Engineer: The target is enamine/imine deaminase from Pseudomonadota: MEIKRFLIEDQMKPVSHYCHSVRAGELIWVSGIVGMTADGHIPEDTKSQFDIALDAMDVCLRAAGGRPHTVTKVQIFLTDISERGLINPAREVYFGEHRPASTLVEVSALVDPRMKVEIECMGIAV

The starting nanobody, numbered sequentially along its chain, is: QVQLQESGGGLVQAGGSLRLSCAASERTFYLFYMGWYRQAPGKEREFVATISLFGTTKYADSVKGRFTISRDNAKNTVYLQMNSLKPEDTAVYYCAAIDIREGGLEYYWGQGTQVTVSS

Co-folded model of the target and the binder:
């Protein structure tokens, strides 16, 4: 079984020992992605951060051969769980009728204090 | 399978403004990264702006601060607001739908709309 590892140049460069996404056979894993633009801007609000993170997750997923309807699992980490409603509209638009398995939890911190949300996913290549 | 139709081009004086529109087929608009590209006579088609599914934008350096890309998913339409136009902006402007896939980008192009900026 072939394992492919993807580093996508116009995404935020990994700051630790990881890549943007991995594919093993038809299975895909996308690394955790935060709401920071490629040039390092972090919006103040959770909704804007989530939109950025979801866009980047989609890029990493598609580069590995996945599509929104082939995502099997998402994990979402918020620093303030009371804000979960702010990200629901984008989740509904992106996944449509193809609802993935999901974990959404509060965490005490992300890697930078300005960061309010991180998302990762697993999927299947098509 | 994505069909794109640009409109809003024309002749404008330097320093003026134009707003381009690009209507897309209803079925898949919200699943595409959208972009504007332009081609002046005798030159290669060049990047102008892109907008992601959820509104993240990128611009060519030559247009930053003057052009704004936006999208309206309810109307299946992408826009390019062009302000402070210069003669160098004269070109055919093409709307693009962009599919990201393993191995690179796949583009679906509109027919183009002429923008002419007189000095």

Analyst: All structures and binding outcomes here are computational predictions, and none has been measured.

Engineer: What does I100E, in the binder's CDR3, do?

Analyst: Predicted binding is far weaker. Isoleucine rests against target V59 and R62, and its backbone hydrogen-bonds to R67. Glutamate yields no reliable pose, plausibly because a carboxylate is costly to bury against valine. The starting design remains our template, the best so far.

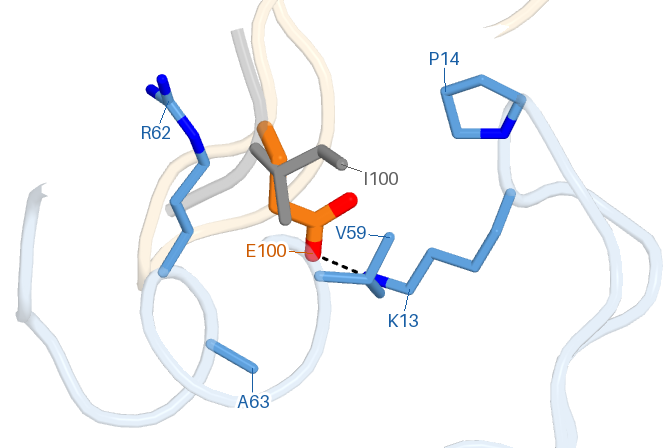
I100E, with the old side chain gray, the new one orange, and target K13, P14, V59, R62 and A63 blue. Only one of the repeated predictions is pictured each time, with dashes for its possible hydrogen bonds; some don't hold up in repeat predictions, and the text doesn't count them.

Engineer: And L53K in CDR2?

Analyst: It ranks far lower. Leucine lies against target D58 and Y94, with a backbone hydrogen bond to D55. Lysine might seem a partner for those aspartates, but no dependable complex emerges, suggesting that nonpolar packing matters more here.

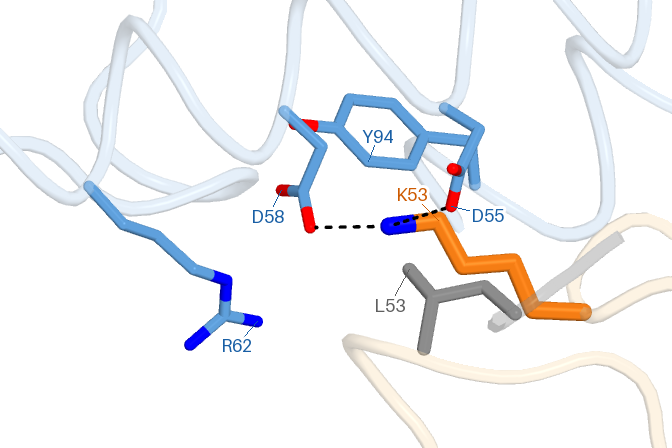
L53K beside target D55, D58, R62 and Y94.

Engineer: What about reversing a CDR3 charge with E102R?

Analyst: That candidate falls far below the template. Glutamate forms salt bridges with target K4 and R23 and touches F6. Arginine would bring positive charge to a positive patch, which may be why its placement is uncertain.

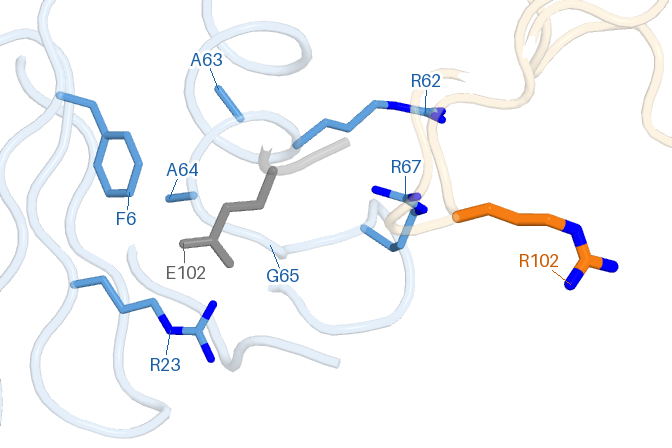
E102R laid onto the template's pose, near target F6, R23, R62 and R67.

Engineer: How does Y33E in CDR1 fare?

Analyst: Its predicted binding is much weaker. Tyrosine covers target V59 and hydrogen-bonds to the backbone of D55. The variant has no trustworthy pose, but replacing a ring with an acid probably sacrifices packing and invites repulsion from D55.

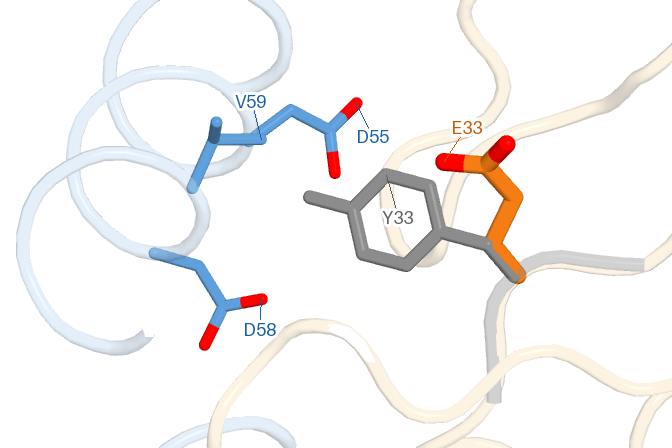
Y33E laid onto the template's pose, with target D55, D58 and V59.

Engineer: Back in CDR3, what happens with E102W?

Analyst: It ranks far lower, with no settled binding geometry. Tryptophan could in principle pack against target F6, but it cannot replace the salt bridges to K4 and R23. Losing the acid seems harmful even without a charge reversal.

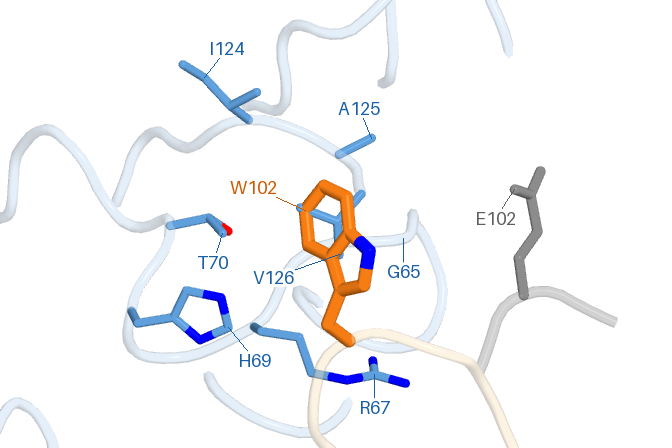
E102W laid onto the template's pose, near target G65, R67, H69 and V126.

Engineer: And F54R in CDR2?

Analyst: Computed binding is far weaker. The phenyl ring nestles among the target's helical residues D51, L54, D55, A90, V93 and Y94, while its backbone bonds to D55. Arginine gives no credible pose; a flexible, charged chain presumably suits this partly hydrophobic pocket poorly.

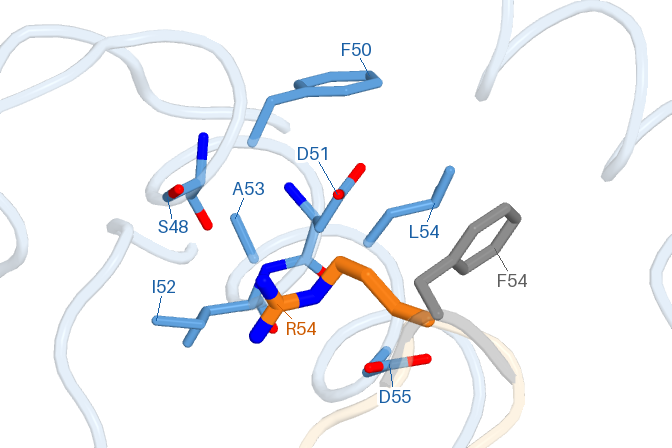
F54R with target S48, D51, I52, L54 and D55.

Engineer: What if L31W and F32S in CDR1 come together with G55H in CDR2?

Analyst: This candidate ranks higher and becomes the template. F32 has no stable target contact, whereas serine hydrogen-bonds to target D58 and R62. W31 loses leucine's backbone bond to R62, and H55, like glycine, only grazes target D55.

The binder also shifts, bringing its Y33, T50 and L105 against target V15, P14 and M12, respectively, while its Y33 and L53 lose hydrogen bonds to D55. The gain cannot be assigned to any single change.

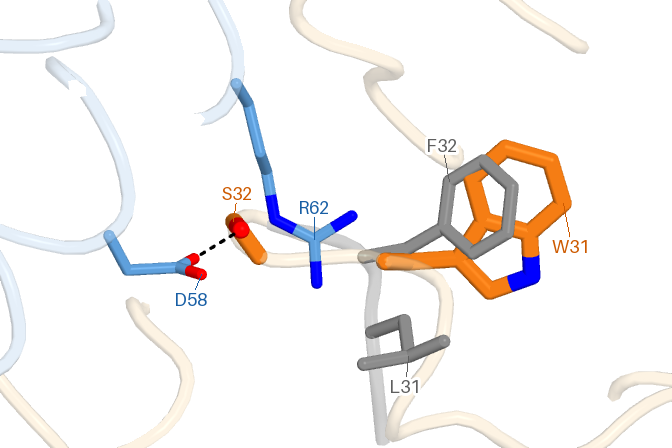
L31W and F32S, with the old binder laid onto the new pose, beside target D58 and R62.

Engineer: How does R101E in CDR3 compare?

Analyst: It ranks lower, so arginine stays. R101 sits near the like charge of target R67, while glutamate only brushes R62, A63 and R67. Binder T50 also gains a hydrogen bond to the backbone of target P14. These contacts do not explain the decline.

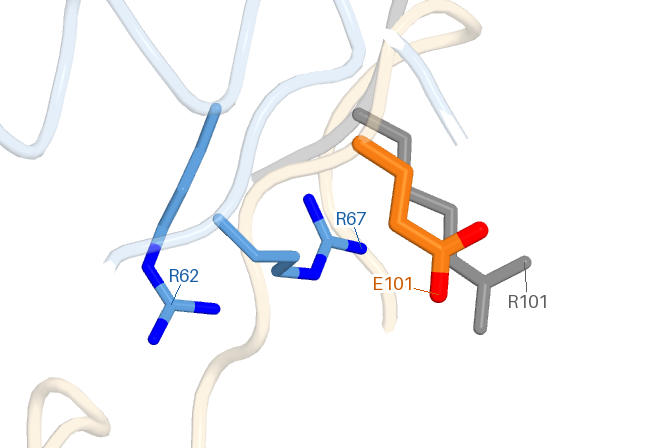
R101E next to target R62 and R67.

Engineer: What does S52Y in CDR2 give?

Analyst: Stronger predicted binding, and a new template. Serine touches and hydrogen-bonds to target D55. Tyrosine spans V15, D55 and V59 and bonds to the backbone of S16, so it probably helps by filling the space between a target loop and helix. Binder W31 also gains a backbone bond to target R62 and packing against Y94, and binder Y33 bonds to target D58.

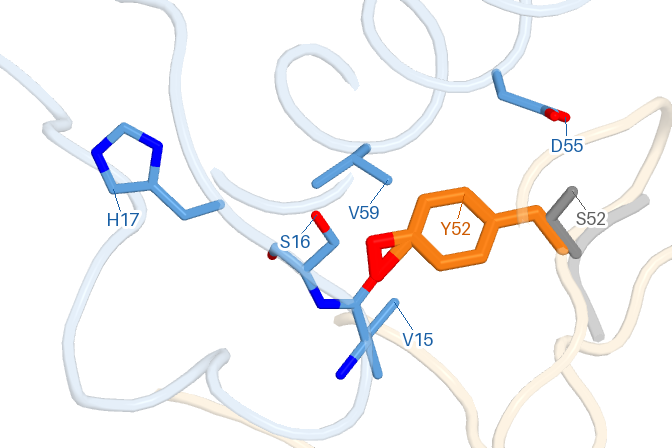
S52Y among target V15, S16, H17, D55 and V59.

Engineer: And I100Q in CDR3?

Analyst: It ranks about level, and the template keeps isoleucine. Glutamine preserves the packing against target V59, R62 and A63, though the backbone bond to R67 goes. A neutral polar chain appears acceptable if it covers the same surface.

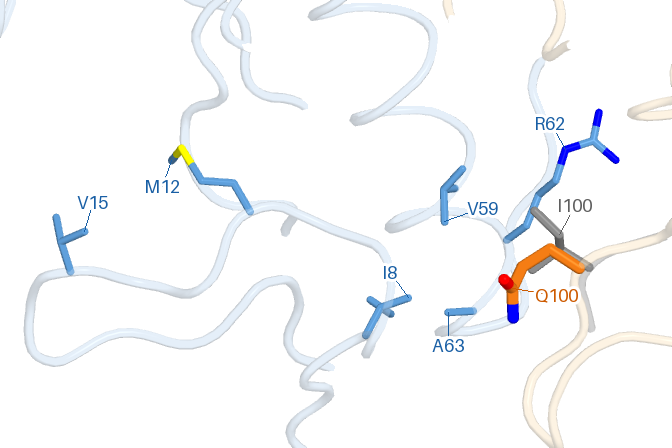
I100Q with target M12, V15, V59, R62 and A63.

Engineer: What about L53R and H55V in CDR2, plus E102Y in CDR3?

Analyst: Predicted binding is far weaker, and the binder cannot be placed reliably. In the template, H55 now lies against target S48, D51 and I52, with a backbone bond to D55. This candidate removes that ring, the leucine against target Y94, and the acid paired with K4 and R23. Each loss could contribute.

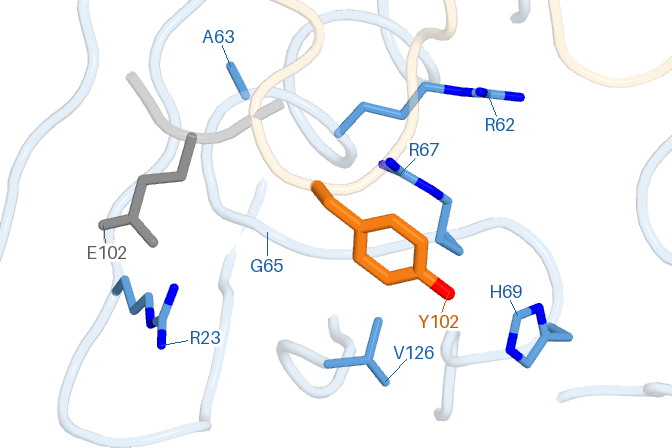
E102Y laid onto the template's pose, near target R23, R62, R67 and H69.

Engineer: How does F54N in CDR2 do?

Analyst: It ranks far below the template and lacks a convincing pose. Asparagine is neutral, but likely too small and polar to replace the ring against target L54, A90, V93 and Y94. Together with F54R, this points to a need for hydrophobic bulk.

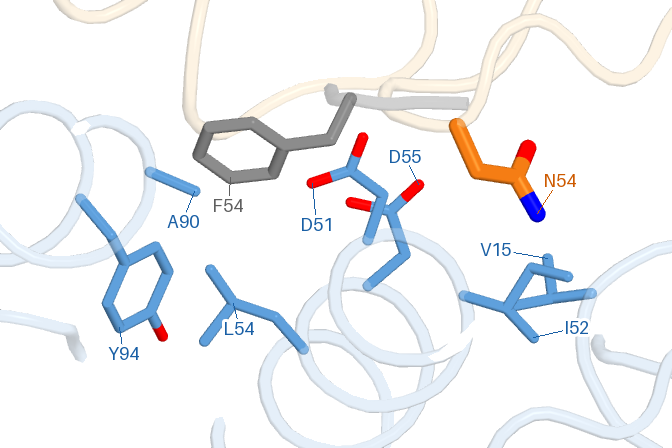
F54N among target D51, L54, D55, A90 and Y94.

Engineer: What about a different ring in CDR2, with Y52H?

Analyst: Modelled binding is weaker. Histidine contacts target D55 and D58, hydrogen-bonding to the backbone of the first and to the second, but gives up V15, S16 and V59. Binder Y33 also loses its bond to D58. The smaller ring apparently cannot reach across to the loop.

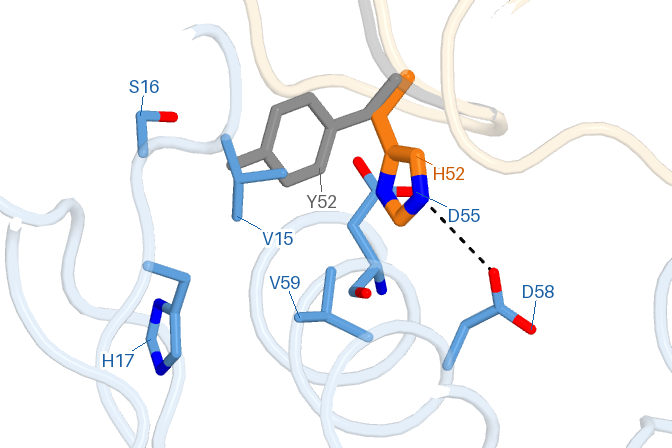
Y52H with target V15, S16, D55, D58 and V59.

Engineer: And Y52D at the same position?

Analyst: That ranks far lower, with no well-defined pose. Aspartate lacks tyrosine's reach toward target V15 and V59, and would probably hold a negative charge close to D55.

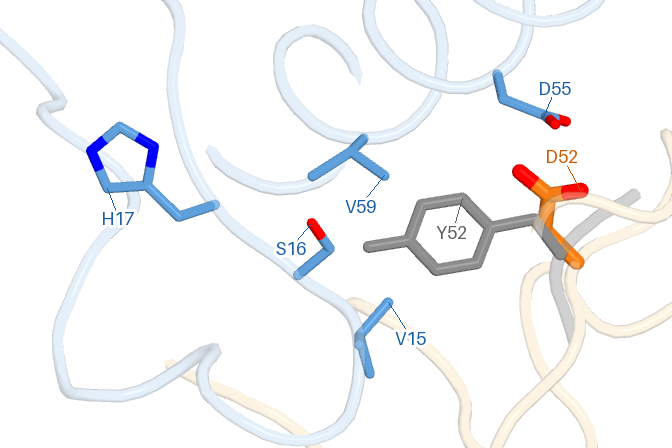
Y52D laid onto the template's pose, with target V15, S16, H17, D55 and V59.

Engineer: How about Y52E?

Analyst: It ranks lower than the template, though the drop is smaller than with aspartate. Glutamate hydrogen-bonds to target H17 and touches H17 and D55, whose charge it shares. Binder T56 gains contact with H17 and binder K58 pairs with target D10, but binder W31 leaves target Y94 and I100 loses its bond to target R67. The extra length may allow partial compensation. Tyrosine stays.

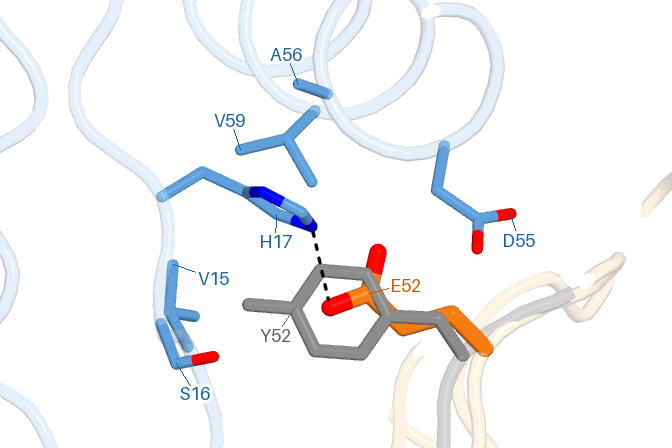
Y52E beside target V15, S16, H17, D55 and V59.

Engineer: What does I100D in CDR3 do?

Analyst: Predicted binding is weaker. Aspartate merely skims target R62, where isoleucine covers V59, R62 and A63 and bonds to R67. Binder W31, H55 and E102 also lose packing against target Y94, S48 and F6, respectively. New polar links to target D10 and the Y94 backbone seem insufficient to offset this.

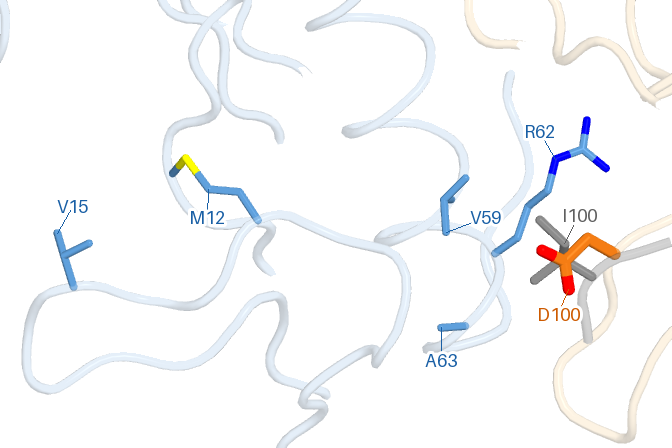
I100D near target M12, V15, V59, R62 and A63.

Engineer: And W31L, which returns that CDR1 position to leucine?

Analyst: It ranks higher and is carried into the template. Both residues make the backbone bond to target R62, but leucine sits against P68 and Y94, whereas tryptophan meets V93 and Y94. The smaller side chain may fit this corner better, even though binder D99 loses its salt bridge to R62.

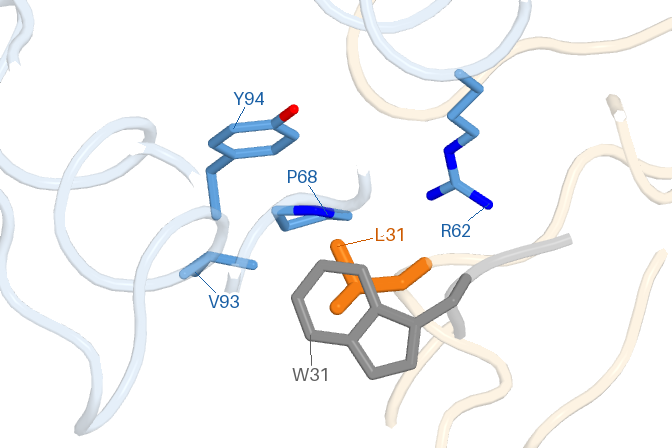
W31L with target R62, P68, V93 and Y94.

Engineer: What happens with L53Q in CDR2 alongside I100W and L105I in CDR3?

Analyst: Expected binding is far weaker. Q53 keeps the backbone bond to target D55 but loses packing against D58 and Y94. W100 retains target V59 while trading R62, A63 and R67 for I8 and D10, and I105 loses target M12.

The pose moves, drawing binder L31 off target P68 and Y94, and binder Y33 off D58. New hydrogen bonds to the backbones of target D10 and A63 apparently do not compensate. The individual effects cannot be separated.

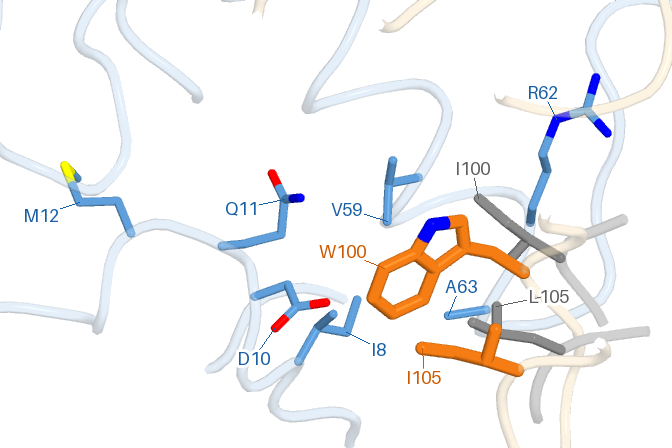
I100W and L105I with target I8, D10, M12, V59, R62 and A63.

Engineer: Which design ranks highest overall?

Analyst: The one carrying F32S, S52Y and G55H, with leucine back at position 31. Its modelled interface is confident, and its predicted binding is far stronger than the start's. Its sequence is: QVQLQESGGGLVQAGGSLRLSCAASERTFYLSYMGWYRQAPGKEREFVATIYLFHTTKYADSVKGRFTISRDNAKNTVYLQMNSLKPEDTAVYYCAAIDIREGGLEYYWGQGTQVTVSS

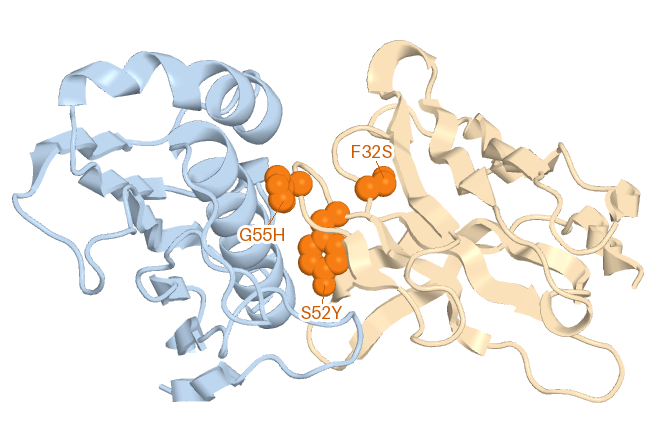
The whole final complex, with the target pale blue, the binder pale orange, and side chains that differ from the start as orange spheres.

Engineer: What does this target want from a binder?

Analyst: The predictions favor hydrophobic and aromatic packing on its helices, secured by hydrogen bonds to target D55, D58 and R62. In CDR2, that means F54 in the pocket, nonpolar L53 against target Y94, and a long aromatic Y52 reaching target V15 and V59. In CDR1, they favor a ring at 33 and leucine over tryptophan at 31. Binder S32 and H55 belong to the best design, though their separate contributions are unknown.

In CDR3, they favor an uncharged isoleucine or glutamine at 100 and glutamate at 102, facing target K4 and R23. The changes to avoid in the binder are acids at 33, 52, 100 or 101, positive charges at 53 or 54, a small polar residue at 54, and a basic or aromatic replacement for E102.